# Shaping a minibinder against an Ohr peroxiredoxin

The target is an Ohr family peroxiredoxin from Lentibacillus, or possibly one domain of it. The binding site lies mainly on its helices, with neighboring strands and loops forming the edges. The binder has 63 residues, arranged as an N-terminal loop and two helices. All structures and binding outcomes here are predicted, not measured.

Target sequence: MSEVLVTSKAIAAYGSDGHVRSADGLIDLNLVDSIRSNEGSGADPEQLFAAAYAACFDGALQLAAKKKKESIDSETTVEVRLYKDTDYGGYKITVHLDVRIEGVNPEEAEELASKAYQICPYSKATRGNITVTLNPMAVEKPS

Starting binder: GSSSSMSEKQMEALMALAEVAMARYVRGNPNGEEMFRKFMKKLSKGFEEFEKEQKEVEEEEKS

Structure prediction before any mutation:
């Protein structure tokens, strides 16, 4: 019997059938290596990072709005680009966030996104190492 | 709760995904192991701070 994880830790293996799982089963994905193979169906590490960052940033954005006693509808899209690191070897990434916020004007969208960037755990972890660009967009609420 | 709440399990899952994803980017870099440890330490501290702020907001909503 596998040990029960106290935290929601993920375990990955990149063998012939690469996979990542969390102990609670909420993450259960095939893995592929987009650099070396395009065979098989699954997620690659760039997709995992992008998805996690998007969820984290959108949560931070909602928290920033709640602190201002505002209710917003938002959608955060993250693009991760993978590059060879020709200076040090290995790989590096850049990250771009497109953040759509309904119910605010452009200045409010920039303020909320800036605050979200300050409090988002992923933004704090990437700061100073991984280039992250942020594009907040105010969208008129449908009436 | 609120659709804007991030549960402890969600925060732990995001930490785990970062660990898996970041391993590729540090391999082959002379300072990669230190980069990875620093990234994960900052991420963990960031989630601790986020949880505290989220709890403060939730208490304000109740009062």
């Amino acid at each position: 019997m596998s040990e029960v994880l106290v935290t929601s830790k993920a375990i990955a293996a990149y063998g012939s059938d690469g996979h990542v799982r969390s102990a609670d089963g909420l993450i259960d994905l095939n893995l592929v290596d987009s650099i070396r193979s395009n065979e098989g169906s699954g997620a690659d590490p760039e997709q995992l990072f992008a998805a996690a960052y998007a969820a984290c940033f959108d949560g931070a954005l909602q928290l920033a709005a709640k602190k201002k006693k505002e209710s917003i509808d938002s959608e955060t899209t993250v693009e991760v680009r993978l590059y060879k690191d020709t200076d040090y070897g290995g790989y590096k990434i850049t990250v771009h966030l497109d953040v759509r916020i309904e119910g605010v004007n452009p200045e409010e969208a920039e303020e909320l996104a800036s605050k979200a960037y300050q409090i988002c755990p992923y933004s704090k972890a990437t700061r100073g190492n991984i280039t992250v660009t942020l594009n907040p967009m105010a969208v008129e609420k449908p009436s | 709760g609120s659709s804007s709440s991030m549960s402890e399990k969600q925060m732990e899952a995001l930490m785990a995904l970062a660990e898996v994803a970041m391993a590729r980017y540090v391999r082959g870099n002379p300072n990669g192991e230190e980069m990875f440890r620093k990234f994960m330490k900052k991420l963990s501290k960031g989630f601790e701070e986020f949880e505290k702020e989220q709890k403060e907001v939730e208490e304000e909503e109740k009062s």

Each variant is built on, and compared with, the best design so far, called the working design. Replacements always refer to the binder.

## Contacts along the two helices

Glu49Leu changes a helix 2 residue that forms a salt bridge with target Lys124. In silico, affinity declines relative to the working design. Leucine only grazes the lysine and cannot pair with its charge, which probably explains the loss. Glu49 stays.

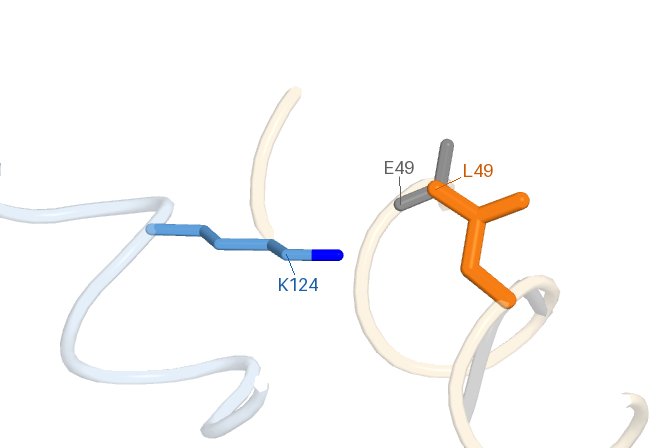
Glu49Leu beside target Lys124, with the old side chain gray, the new one orange and target residues blue, as in all close-ups. In every panel, a dashed line is a polar contact in that particular model; only those that persist from model to model count as bonds in the text.

Farther along helix 2, Val57Leu enlarges a side chain resting against target Leu63, Lys66 and Lys67. With it applied, binding is presumably maintained. Leucine keeps both lysine contacts but leaves Leu63, so the extra carbon appears to add little. Val57 is retained.

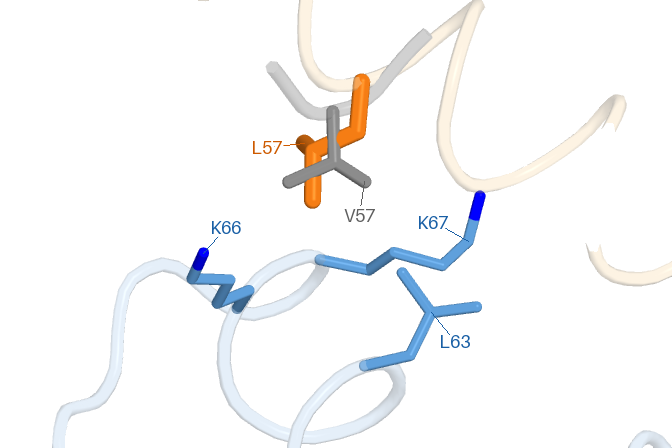
Val57Leu with target Leu63, Lys66 and Lys67.

Ala21Val/Gln54Ile alters both helices, where Ala21 touches target Phe49 and Gln54 touches target Leu63. The pair likely disfavors complex formation and is set aside. The model cannot place this binder with confidence, so there are no dependable contacts to interpret, and neither replacement can be singled out.

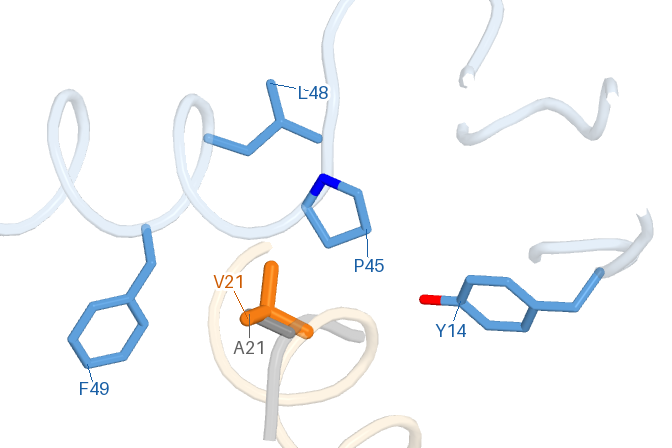
Ala21Val with target Tyr14, Pro45, Leu48 and Phe49.

Leu17Ile reshapes a helix 1 side chain lying on target Ile27, Leu48 and Ala52. Engineered into the working design, it is predicted to tighten binding. Isoleucine meets the same partners, so the contacts alone do not explain the gain, though its branching may fit this nonpolar patch better. This variant becomes the working design.

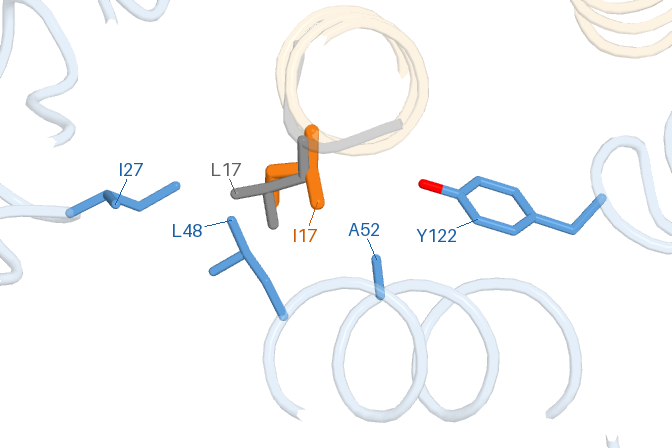
Leu17Ile with target Ile27, Leu48, Ala52 and Tyr122.

## Charged contacts and the face of helix 1

Glu49Leu is now assessed alongside Ile17, again replacing the salt-bridge partner of target Lys124. Its predicted binding is far weaker than that of the working design. Leucine once more hardly reaches the lysine. A loss in both backgrounds suggests that the charge pair matters, and the glutamate remains.

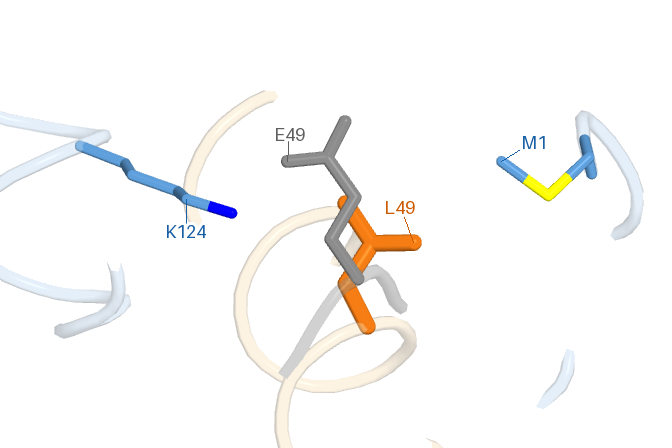
Glu49Leu with target Met1 and Lys124.

Arg24Lys keeps the positive charge of a helix 1 residue that, in the working design, pairs with target Asp33 and lies against target Pro45. Computed affinity declines. Lysine still touches Pro45, but trades Asp33 for a salt bridge with target Glu46 and a hydrogen bond to target Ser34. Arginine's longer reach and broad guanidinium group may suit this polar edge better, and it is kept.

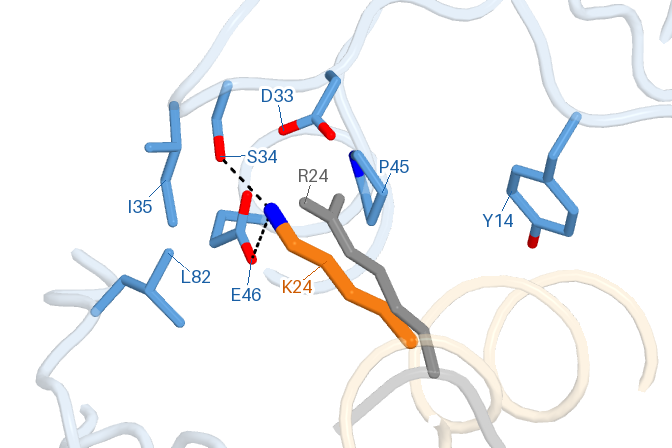
Arg24Lys with target Asp33, Ser34, Pro45 and Glu46.

In Gly1Met/Ile17Val, the terminal glycine has a backbone hydrogen bond to target Asp73, while Ile17 covers target Ile27, Leu48 and Ala52. With both applied, binding is presumably reduced. Met1 finds no lasting partner, and Val17 keeps the same neighbors with one carbon fewer. Either the lost bond or looser packing could be responsible, and neither replacement is adopted.

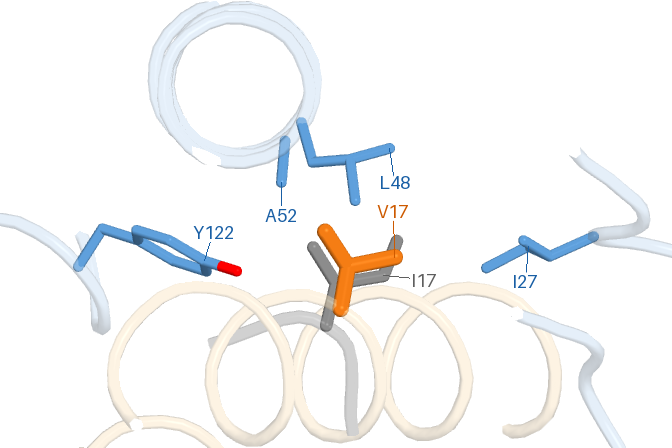
Ile17Val with target Ile27, Leu48, Ala52 and Tyr122.

Met22Phe/Gln54Glu replaces a helix 1 methionine touching target Ile130 and the helix 2 glutamine on target Leu63. The combination likely disfavors complex formation strongly and is dropped. Phe22 reaches target Asn129 as well as Ile130, Glu54 stays on Leu63, and binder Tyr25 loses its hydrogen bond to target Glu46. The rigid ring may shift helix 1, or the new charge may sit poorly against a leucine.

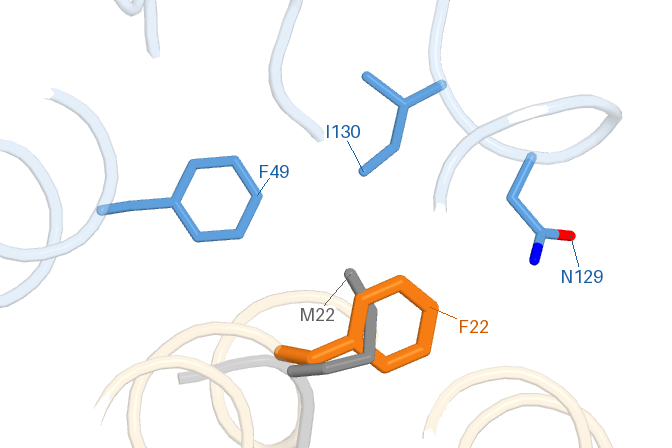
Met22Phe with target Phe49, Asn129 and Ile130.

## The N-terminal loop and the aromatic contacts

Ser5Val changes an N-terminal loop residue that only brushes target Lys66. The replacement is predicted to tighten binding. Valine settles against target Gly59, Gln62, Leu63 and Lys66, while Lys66 also gains a backbone hydrogen bond with binder Ser3 and a salt bridge with binder Glu61. A compact nonpolar group plausibly anchors the loop on this target helix. Val5 joins the working design.

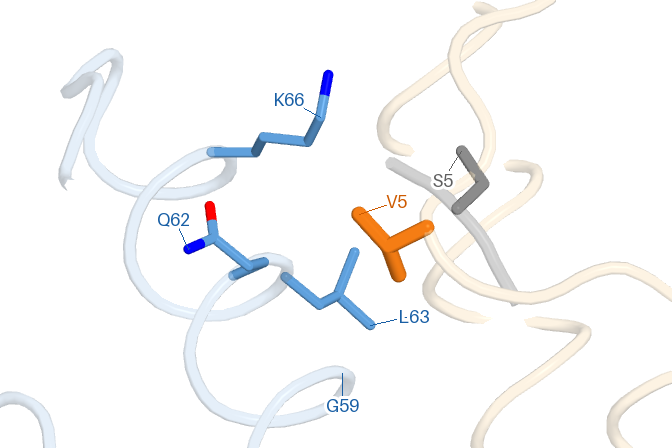
Ser5Val with target Gly59, Gln62, Leu63 and Lys66.

Phe39Val replaces a helix 2 ring that spans target Phe49, Ala125 and Thr126. Modelled binding is far weaker than that of the working design. Valine reaches only Ala125, apparently too short to bridge the two target helices as the ring does. Phe39 stays.

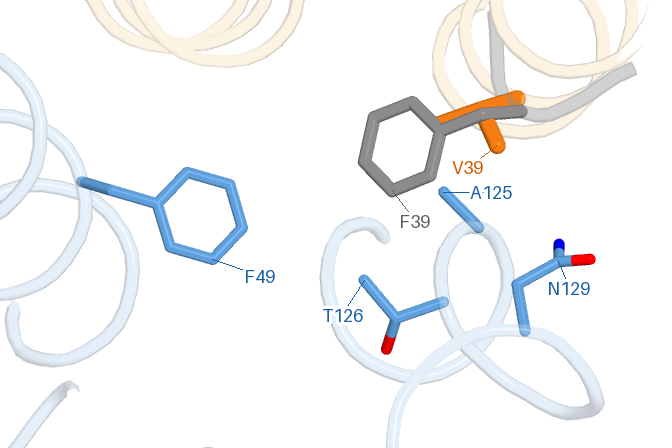
Phe39Val with target Phe49, Ala125, Thr126 and Asn129.

Lys9Tyr/Glu53Arg alters two salt bridges, from Lys9 in helix 1 to target Asp24 and from Glu53 in helix 2 to target Lys67. In silico, affinity declines sharply. Tyr9 hydrogen-bonds to Asp24 and touches target Val6 and Ser8. Arg53 lies on target Leu63 and Ile119, close to the like charge of target Lys115. Binder Glu60 picks up Lys67, but this seemingly cannot offset the broken pairs and possible repulsion. The variant is discarded.

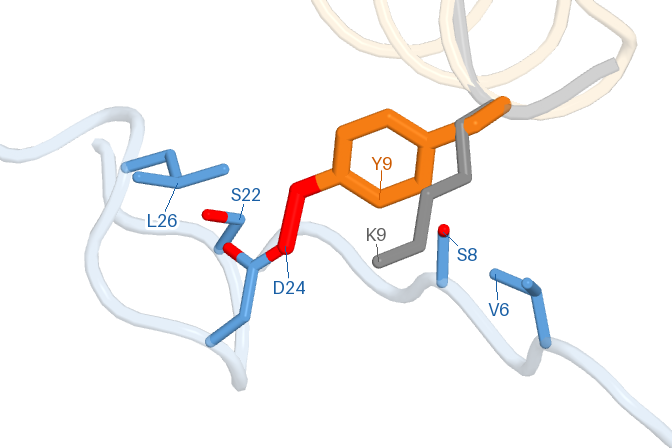
Lys9Tyr with target Val6, Ser8 and Asp24.

Glu12Tyr/Phe47Met combines a helix 1 position lacking a steady partner with a helix 2 ring seated on target Cys56, Pro121 and Tyr122. Binding is presumably much reduced, and both original residues remain. Tyr12 merely skims target Val6 and Ser8. Met47 no longer reaches Cys56, and binder Ala18 loses its backbone hydrogen bond to Tyr122. Poorer filling at position 47 is a plausible cause, although Tyr12 may contribute.

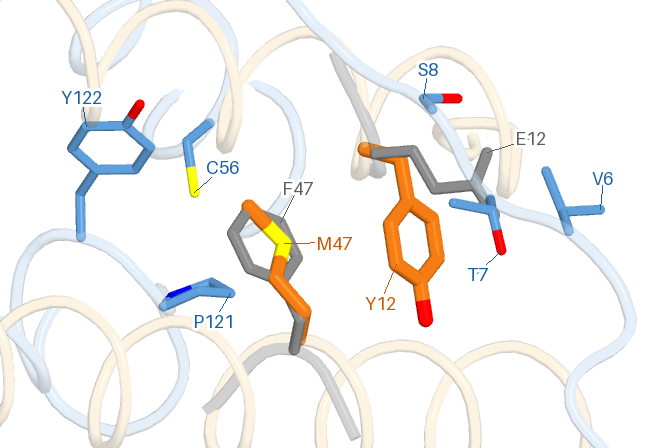
Phe47Met and Glu12Tyr with target Val6, Ser8, Cys56, Pro121 and Tyr122.

Phe47Tyr, made alone, adds a hydroxyl to that same ring on target Cys56, Pro121 and Tyr122. It likely disfavors complex formation by a wide margin. Of these partners tyrosine keeps only Pro121, and binder Ser3 and Val5 disengage from target Lys66. The pocket seems to have little room for a polar tip, so Phe47 is retained.

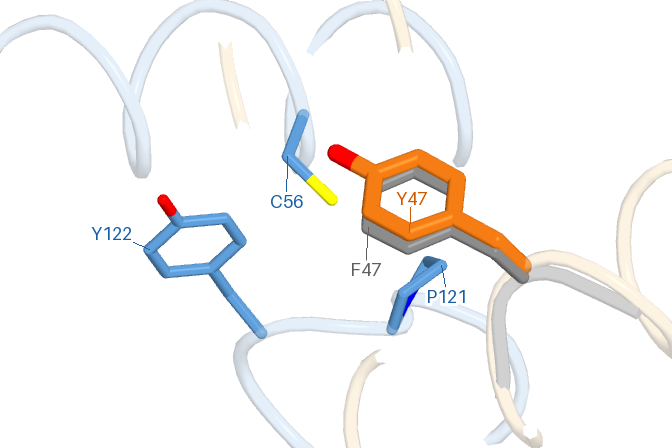
Phe47Tyr with target Cys56, Pro121 and Tyr122.

## The middle of helix 1 and the interface rim

Ala21Val/Glu51Lys enlarges the helix 1 alanine, now touching target Pro45 and Phe49, and reverses a helix 2 charge that has no steady target contact. Engineered into the working design, the pair is predicted to tighten binding. Val21 adds target Leu48 to its neighbors, while Lys51 remains unengaged. Fuller nonpolar packing is an attractive explanation, but valine is never tested alone and the charge change could matter. The earlier loss with Ala21Val may therefore reflect Gln54Ile or the different background. Val21 and Lys51 are both carried forward.

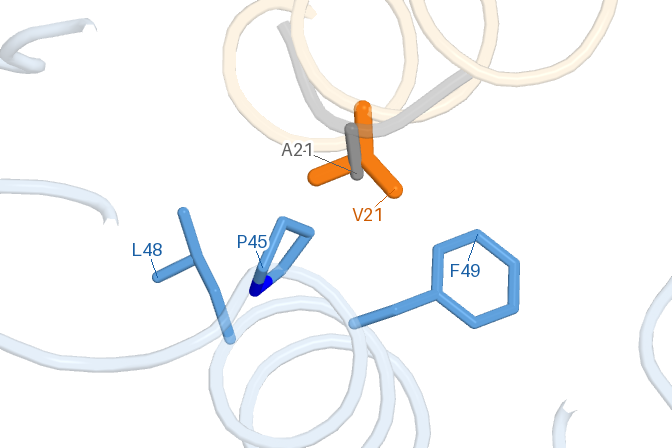
Ala21Val with target Pro45, Leu48 and Phe49.

Ala16Glu places a charge at a helix 1 position with no persistent target contact in the working design. Predicted binding is on par with that design. Glutamate touches target Ser8 but forms no salt bridge, consistent with a tolerant position at the rim. Ala16 stays.

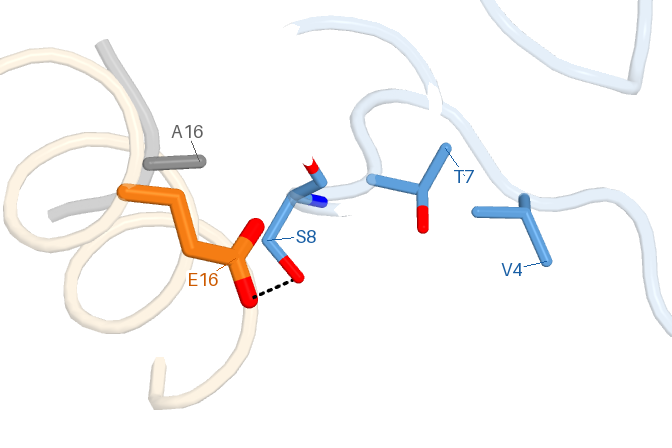
Ala16Glu with target Val4, Thr7 and Ser8.

Val5Arg/Met22Phe replaces the loop valine on target Gly59, Gln62, Leu63 and Lys66, together with the methionine on target Phe49 and Ile130. Computed affinity declines relative to the working design. Arg5 makes no steady contact, perhaps being too long and too positive beside Lys66, and Phe22 exchanges Phe49 for target Asn129. Either could be costly, and neither is kept.

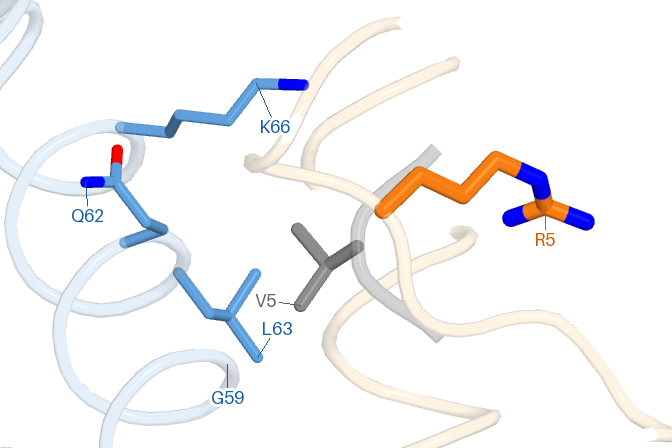
Val5Arg with target Gly59, Gln62, Leu63 and Lys66.

Val5Ala/Glu53Arg shortens the same valine and reverses the charge paired with target Lys67. With both applied, binding is presumably reduced. Ala5 loses hold of the target helix, Arg53 turns to target Ile119, and binder Glu60 again takes up Lys67. Lost packing and lost charge pairing cannot be separated here, and the working design is unchanged.

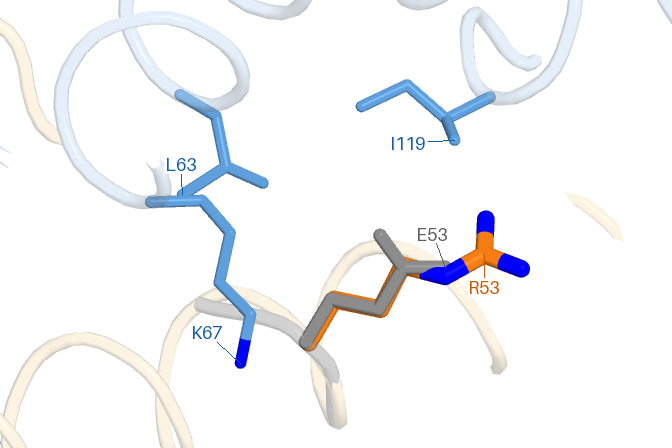
Glu53Arg with target Leu63, Lys67 and Ile119.

## What the target wants from a binder

The best design carries Ser5Val/Leu17Ile/Ala21Val/Glu51Lys. Its interface is modelled with confidence, and it is predicted to bind far better than the starting binder.

Final binder: GSSSVMSEKQMEALMAIAEVVMARYVRGNPNGEEMFRKFMKKLSKGFEEFKKEQKEVEEEEKS

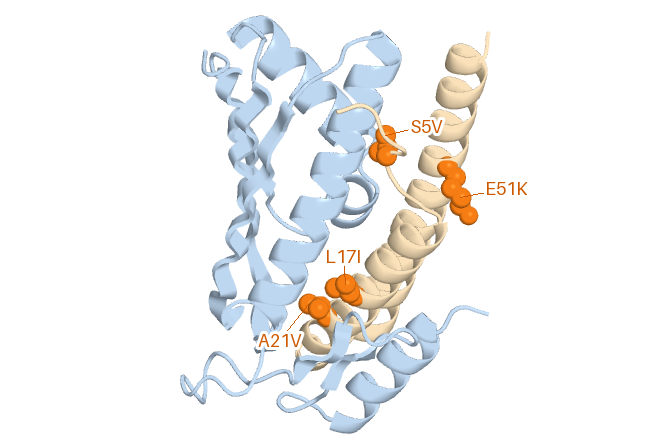
The final complex, with the target pale blue, the binder pale orange and side chains that differ from the start shown as orange spheres.

The predictions favor closely fitted nonpolar side chains at the center. On binder helix 1, this means isoleucine at 17 against target Ile27, Leu48 and Ala52 and, less certainly, valine at 21 against target Pro45, Leu48 and Phe49. On helix 2, it means phenylalanine at 39 over target Ala125 and Thr126, and at 47 against target Cys56, Pro121 and Tyr122. The loop benefits from valine at 5, beside target Leu63. Binder Leu14, Tyr25, Leu43 and Phe50 also carry the modelled interface, but are untested.

At the edges, the predictions favor acidic binder residues facing target lysines: Glu49 for Lys124 and, on evidence from paired replacements only, Glu53 for Lys67. Arginine is preferred to lysine at binder position 24, while positions 16 and 57 tolerate the alternatives tried.

They argue against shrinking Phe39, adding a hydroxyl to Phe47 or making position 49 nonpolar. Phenylalanine at 22 and arginine at 53 are also suspect, though each appears only with a second replacement. Added bulk or extra contacts do not by themselves improve predicted binding; shape and charge need to match the local surface.